Biochemist: A glutamate on a strand of our target, a DUF2283 domain-containing protein, meets both backbone and side chains of the starting nanobody.

The target is: MRIVYDPELDVAHLLFDEGAAGAPLRGEVTGVPAGGYVDAEYDAEGRLVGLEVLGAQRVLPPEVLAGAEPA

The starting nanobody is: EVQLVESGGGVVQPGGSLRLSCAASGFTFRLAKMYWYRQAAGIERELIASITILGGAGYVDSVKGRFTISRDNSENTMYLQMNSLRAEDTGLYYCAALDFYVEDGLVINSAEYWGQGTLVTVSS

Predicted starting complex, target first:
């Protein structure tokens, strides 16, 4: 799993399959706390391949962001 | 006022190439997810390509390897490079944006915007 973080935008991208090009399925994740937004990315077989997280400091644990690569 | 303006459509022969542009204004482009849709006659509009805020590209199988989505945040413009065009690629191509309103690091709201479309005709 690869984590990319842009601290200026406060946007993180979690990539579960670094080699897969995802299908362009739109999948807003519901139940995210106010102030955050999570979009799920799926391949053509319906497997979760990534998450794009806005408001990342609010939604993700600090230790996850500390380990992220710069965007 | 939000605007998405597509351009670059036209008539090409099979096997040809076109580059579509989507010029955006009225929202924070670099904090938007961007999409290309197409609509052939008598068919519902279909999502064909997407590009995330951080630049991750996704494609449906029918265009994968032939089409390339990209974005230029300095020009507030998204692109679709279309190569090896086929008759079945004929249709009206729309750009779309999922825009986020952020205040003090908090996502307050989101909104979806659409362009008017640019026509692509692949014909001998």
């Amino acid at each position: 799993m690869r984590i990319v973080y842009d601290p200026e935008l406060d946007v993180a991208h979690l990539l579960f399959d670094e080699g897969a090009a995802g299908a362009p399925l739109r999948g807003e994740v519901t139940g995210v706390p106010a102030g955050g937004y999570v979009d799920a990315e799926y391949d053509a077989e319906g497997r979760l391949v990534g998450l794009e997280v806005l408001g990342a400091q609010r939604v993700l644990p600090p230790e996850v962001l500390a380990g992220a690569e710069p965007a | 006022e939000v605007q998405l303006v597509e351009s670059g459509g036209g008539v090409v022969q099979p096997g040809g190439s076109l580059r579509l542009s989507c010029a955006a204004s009225g929202f924070t482009f670099r904090l938007a997810k961007m999409y290309w849709y197409r609509q052939a006659a008598g068919i519902e509009r279909e999502l064909i390509a997407s590009i995330t805020i951080l630049g991750g590209a996704g494609y449906v199988d029918s265009v994968k390897g032939r089409f390339t989505i990209s974005r230029d945040n300095s020009e507030n413009t998204m692109y679709l490079q279309m190569n090896s065009l086929r008759a079945e690629d004929t249709g009206l191509y729309y750009c779309a944006a999922l825009d986020f309103y952020v205040e003090d690091g908090l996502v307050i709201n989101s909104a979806e915007y659409w362009g008017q479309g640019t026509l692509v005709t692949v014909s001998s």

How should I read the trials?

Structural biologist: Every structure and binding outcome here is computed, not measured. Numbering runs sequentially along each chain, not by an antibody scheme, and that glutamate is target Glu52. Each trial modifies the best design so far and is compared with it.

Biochemist: Is the p.Leu106Asn variant a poorer binder than the starting design?

Structural biologist: No, it is predicted to be equivalent. In CDR3, binder Leu106 rests against target Gly35 and Arg58. Asparagine keeps the Gly35 contact and hydrogen-bonds to Arg58, apparently an even exchange. The starting design stays.

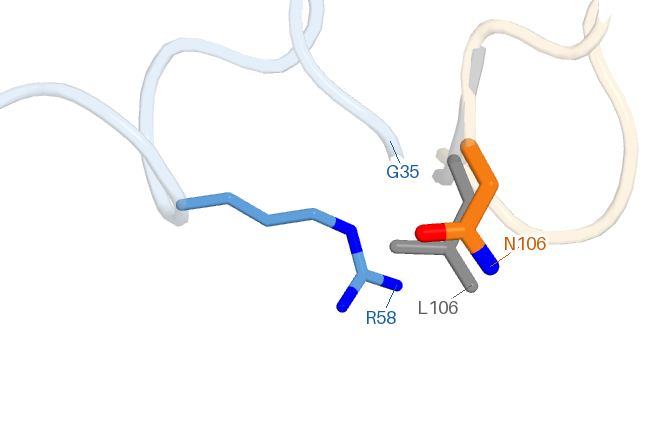
The p.Leu106Asn swap, with the old side chain gray, the new one orange, and target Gly35 and Arg58 blue. The close-ups each come from a single predicted structure, whose polar contacts are dashed; a bond that most other predictions lack is treated as absent in the text.

Biochemist: Up, down or flat: how does p.Leu54Val affect binding?

Structural biologist: Down, in the prediction, so leucine stays. At this CDR2 position, valine keeps the contact with target Val11 and the backbone hydrogen bond to Glu52, but trades Ala12 for Val4, His13 and Ala71. Binder Lys33 and Thr52 lose their polar links to target Glu52, with Lys33 now pairing with target Glu41. The shorter, branched side chain may seat the loop differently.

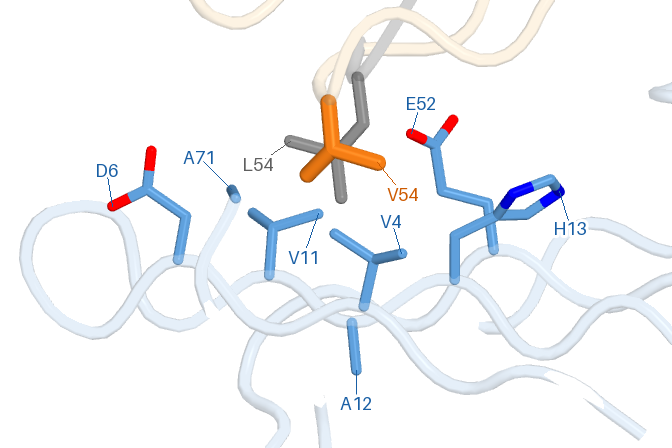
The p.Leu54Val swap among target Val4, Val11, Ala12, His13, Glu52 and Ala71.

Biochemist: Tell me if p.Gly105Ser compromises binding.

Structural biologist: No, predicted binding is intact. Either CDR3 residue only grazes target Asp10, Gly35 and Gly55. Elsewhere, contacts form with target His13 and Ala71 while some with Pro24 and Arg26 lapse. The swap is not kept.

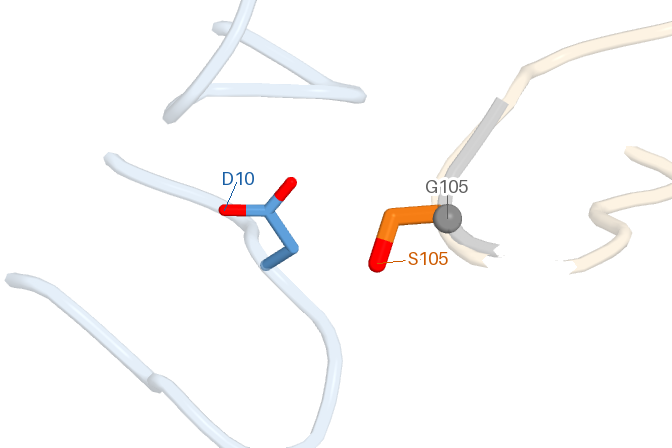
The p.Gly105Ser swap near target Asp10.

Biochemist: Does p.Phe100Pro disrupt association with the target?

Structural biologist: Yes, modelled association is weakened, so phenylalanine stays. Proline still touches target Tyr37 and Leu54, but the backbone hydrogen bond between binder Val107 and target Gly35 is among the contacts lost. Proline's constrained backbone may distort CDR3.

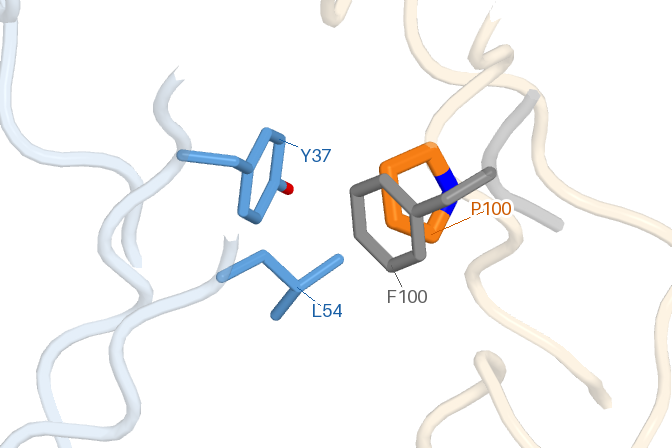
The p.Phe100Pro swap beside target Tyr37 and Leu54.

Biochemist: Does p.Asn109Gly improve binding, or is it a liability?

Structural biologist: Neither; it is predicted to be neutral and is not kept. This CDR3 position makes no lasting contact with the target before or after.

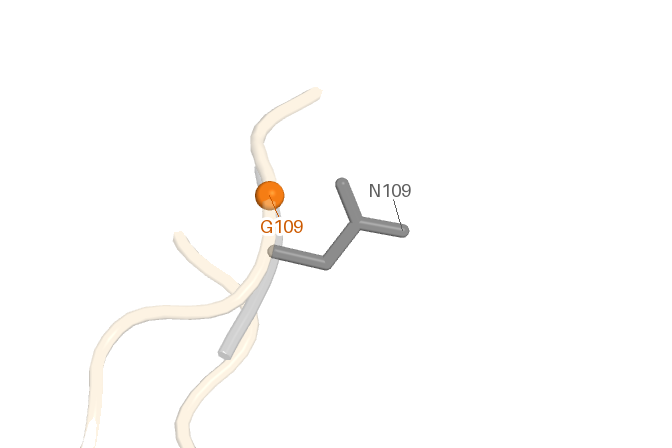
The p.Asn109Gly swap, with no target residue close enough to draw.

Biochemist: Is the p.Gly56His variant a poorer binder than the best design so far?

Structural biologist: No, it is predicted to be a better binder. Glycine at this CDR2 position has no stable contact, whereas histidine lies against target His13 and Leu15. Its ring probably covers strand surface that was going unused. The swap is carried forward.

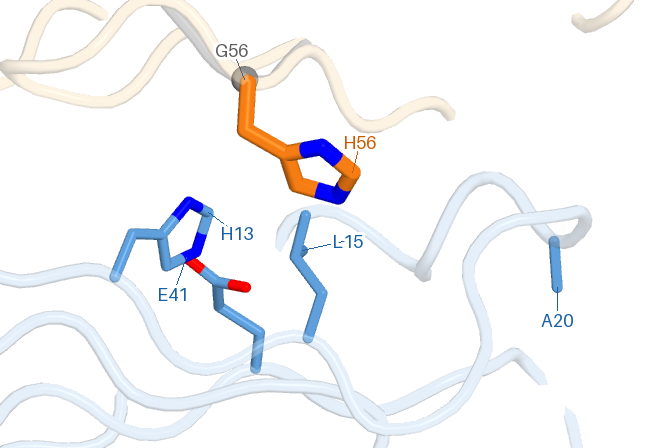
The p.Gly56His swap with target His13, Leu15, Ala20 and Glu41.

Biochemist: Up, down or flat: what does p.Leu106Ser do to binding?

Structural biologist: Flat, as computed, so leucine stays. Serine only brushes target Gly35 and Arg58, where leucine sits snugly. Together with the asparagine result, this suggests that leucine's packing contributes little here.

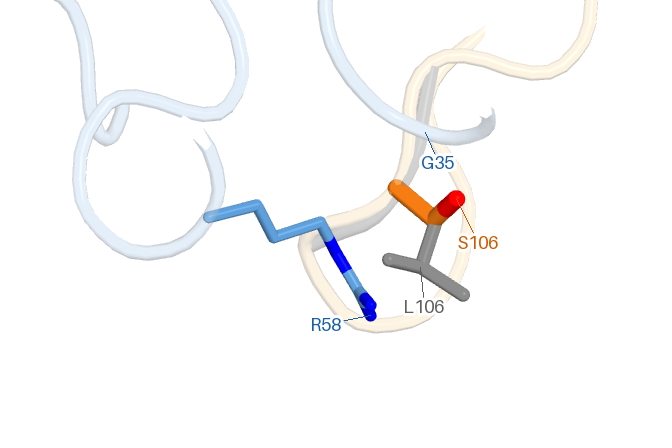
The p.Leu106Ser swap beside target Gly35 and Arg58.

Biochemist: Tell me if p.Ile53Tyr compromises binding.

Structural biologist: Yes, predicted binding is severely compromised, and the swap is dropped. Binder Ile53, in CDR2, nestles among target Val11, Glu52 and Leu54, and its backbone hydrogen-bonds to Glu52. Tyrosine may be too bulky for that space, but the variant cannot be placed reliably on the target, so its contacts are unknown.

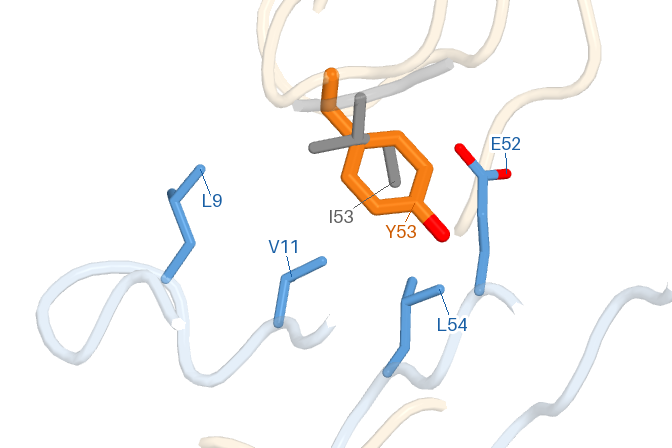
The p.Ile53Tyr swap with target Leu9, Val11, Glu52 and Leu54.

Biochemist: Does p.Ile53Arg disrupt association?

Structural biologist: Yes, association is predicted to suffer, so isoleucine stays. Arginine keeps the backbone hydrogen bond and adds a salt bridge to target Glu52, but loses contact with Val11. The charge pair seems a poor substitute for a compact hydrophobic fit.

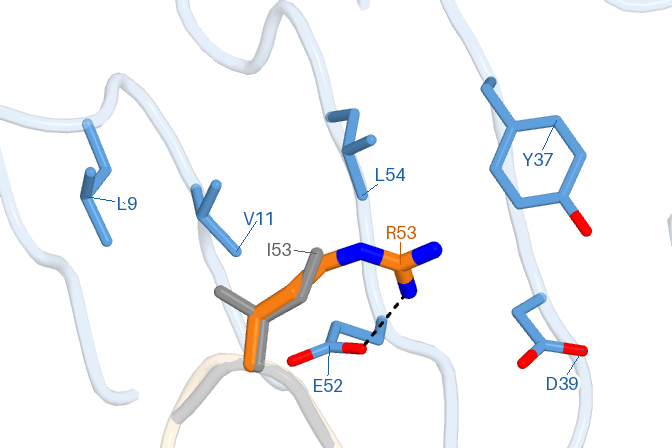
The p.Ile53Arg swap with target Val11, Asp39, Glu52 and Leu54.

Biochemist: Does p.Leu106Phe + p.Ser110His improve binding, or is it a liability?

Structural biologist: It improves predicted binding, and both CDR3 swaps are carried forward. Phenylalanine keeps target Gly35 and Arg58 and also reaches Ala34. Histidine settles against target Tyr37, where serine had no regular partner. Either ring could help by burying more surface, and this trial cannot divide the credit.

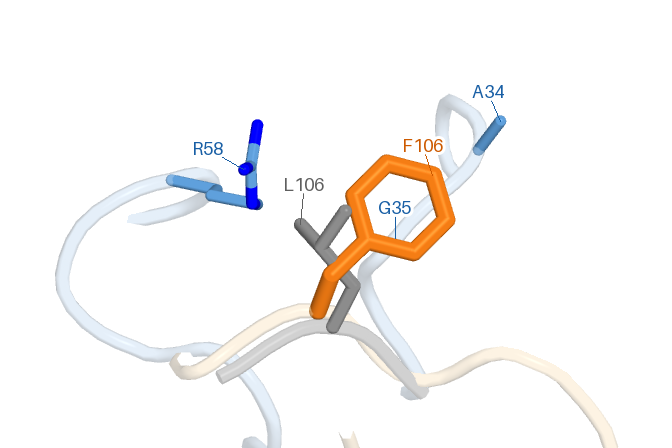
The p.Leu106Phe swap beside target Ala34, Gly35 and Arg58.

Biochemist: Is the p.Ile53Lys + p.Tyr59Val variant a poorer binder than the best design so far?

Structural biologist: Yes, far poorer in the prediction, and neither swap is kept. Like arginine, lysine pairs with target Glu52 but gives up Val11. Also in CDR2, valine loses the backbone-to-backbone hydrogen bond that binder Tyr59 makes with target Gly22. Binder Leu54 loses its hold on target Ala12 and Glu52, and binder Arg30 leaves target Leu9. Either swap, or both, could be responsible.

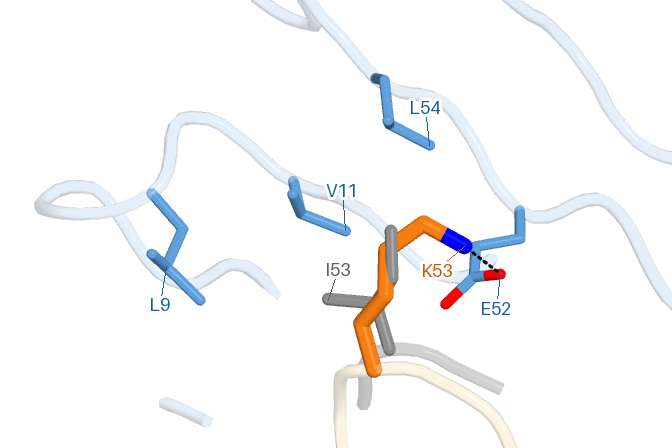
The p.Ile53Lys swap with target Leu9, Val11, Glu52 and Leu54.

Biochemist: Up, down or flat: how does p.His110Pro affect binding?

Structural biologist: Down, as modelled, so histidine stays. Both residues touch target Tyr37, so the contacts do not explain the drop. Proline might strain CDR3 or match the tyrosine less well than a flat ring does.

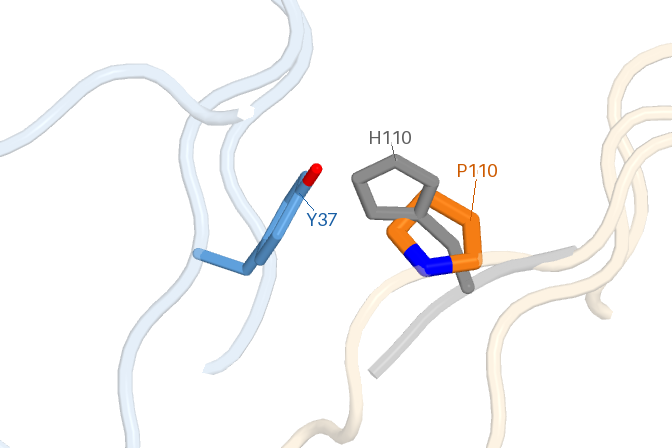
The p.His110Pro swap beside target Tyr37, with the old binder laid onto the new pose.

Biochemist: Tell me if p.Asp99Ala compromises binding.

Structural biologist: It doesn't; it strengthens predicted binding and is carried forward. Neither residue at this CDR3 position touches the target consistently, so direct contacts offer no explanation. Elsewhere, binder Arg30 gains a salt bridge to target Glu8. Removing a negative charge may suit this acidic site, or may let the loops settle differently.

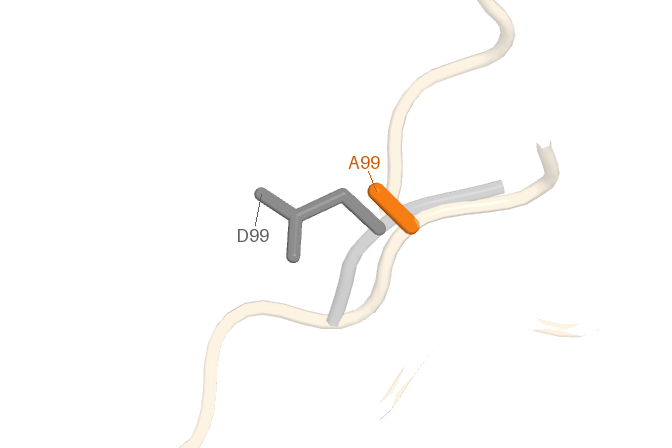
The p.Asp99Ala swap, with no target residue near enough to show.

Biochemist: Does p.Ile108Val disrupt association?

Structural biologist: No, computed association is unaffected. Neither side chain engages the target steadily from this CDR3 position, and a new contact between binder Thr52 and target His13 brings no evident benefit. Isoleucine stays.

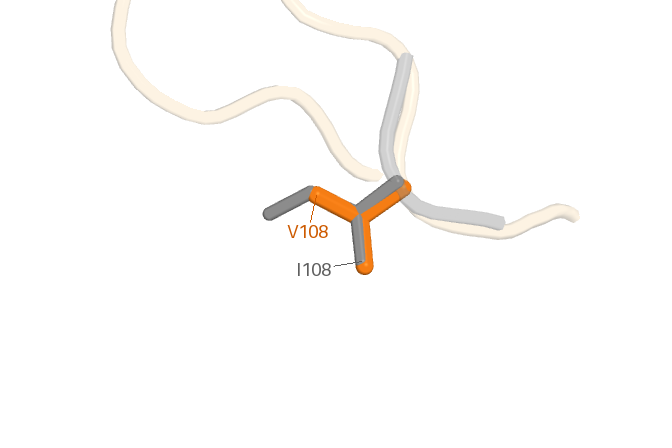
The p.Ile108Val swap, with no target residue within drawing range.

Biochemist: Does p.Leu98Lys improve binding, or is it a liability?

Structural biologist: Neither; the prediction is neutral, so leucine stays. This CDR3 leucine only skims target Arg26 and Tyr37. Lysine lies against that tyrosine, hydrogen-bonds to it and forms a salt bridge with target Asp39. Binder Lys33 also pairs with target Glu52, while binder Arg30 loses target Glu8. That loss, or the cost of stripping water from lysine, may offset the gains.

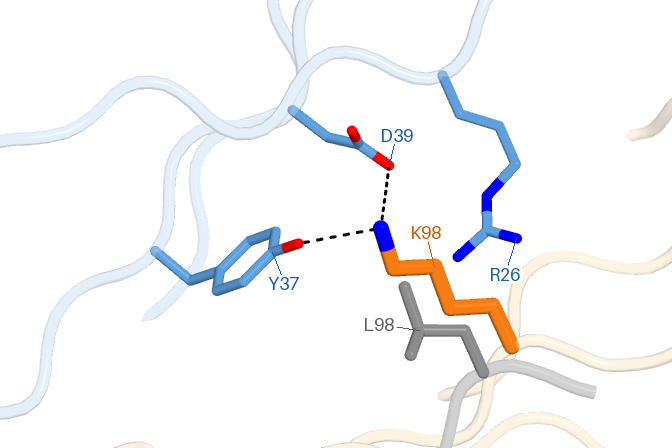
The p.Leu98Lys swap with target Arg26, Tyr37 and Asp39.

Biochemist: Is the p.Asp104Gly variant a poorer binder than the best design so far?

Structural biologist: No, it is expected to be equivalent and is not kept. This CDR3 position has no persistent target contact either way. Binder Tyr35 gains a hydrogen bond to target Arg26, while binder Lys64 leaves target Ala21. Removing a negative charge apparently does not help everywhere.

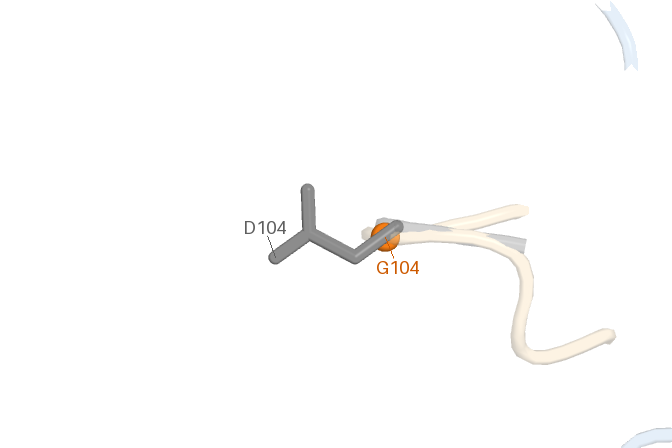
The p.Asp104Gly swap, with no target residue close enough to appear.

Biochemist: Up, down or flat: how does p.His56Ser + p.Phe106His affect binding?

Structural biologist: Down, by prediction, and neither swap is kept. In CDR2, serine loses target Leu15 and scarcely reaches His13. In CDR3, histidine keeps target Gly35 and Arg58 and hydrogen-bonds to the latter, but loses Ala34. Since binder His56 helps as a single swap, its removal plausibly contributes, though the effects are not separated here.

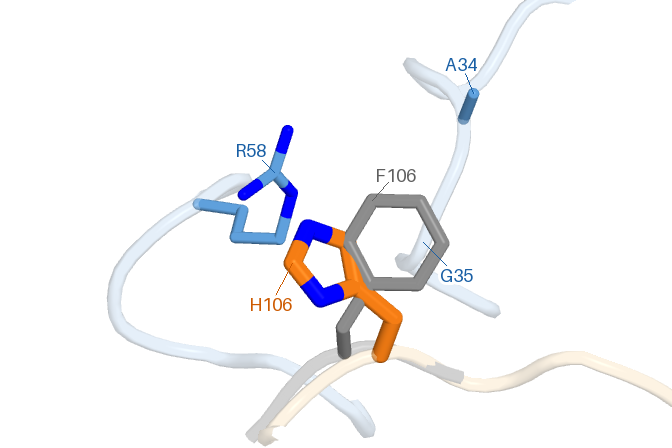
The p.Phe106His swap beside target Ala34, Gly35 and Arg58.

Biochemist: Which design is best overall?

Structural biologist: The one carrying p.Gly56His + p.Asp99Ala + p.Leu106Phe + p.Ser110His. It is predicted to bind far better than the start, with moderate confidence in the modelled interface.

Its sequence is: EVQLVESGGGVVQPGGSLRLSCAASGFTFRLAKMYWYRQAAGIERELIASITILGHAGYVDSVKGRFTISRDNSENTMYLQMNSLRAEDTGLYYCAALAFYVEDGFVINHAEYWGQGTLVTVSS

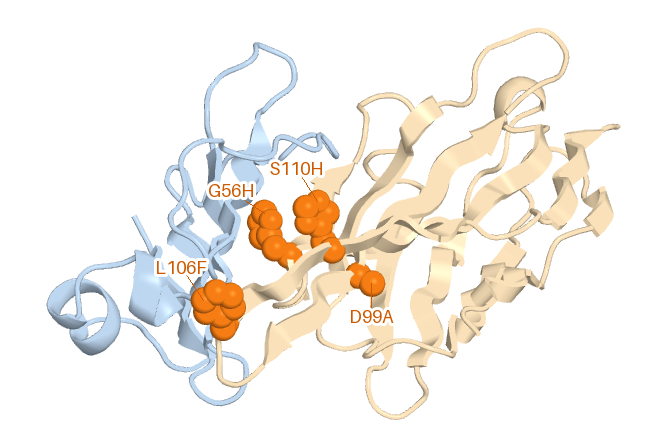
The whole final complex, with the target pale blue, the binder pale orange, and side chains that differ from the start as orange spheres.

Biochemist: So what does this target want from a binder?

Structural biologist: In CDR2, the predictions favor aliphatic Ile53 and Leu54 against target Val11, with their backbones and binder Thr52 hydrogen-bonded to target Glu52. They also favor histidine at binder position 56, covering target His13 and Leu15.

In CDR3, they favor Phe100 against target Tyr37 and Leu54, Val107 backbone-bonded to target Gly35, and a small, uncharged alanine over aspartate at position 99. The rings of binder Phe106 and His110 are favored as a pair, reaching target Ala34 and Tyr37 respectively.

Around these, binder Arg30, Lys33 and Glu112 pair with target Glu8, Asp39 and Arg26, while binder Leu47, Ser50 and Val60 surround target Pro24, though no trial changes those positions.

The predictions argue against tyrosine or a long, positively charged side chain at binder position 53, valine at 54, and proline at 100 or 110. Added polar contacts at 98 or 106 bring no predicted gain on their own. Overall, they favor preserving the hydrophobic fit and backbone hydrogen bonds while extending the packing onto nearby target surface.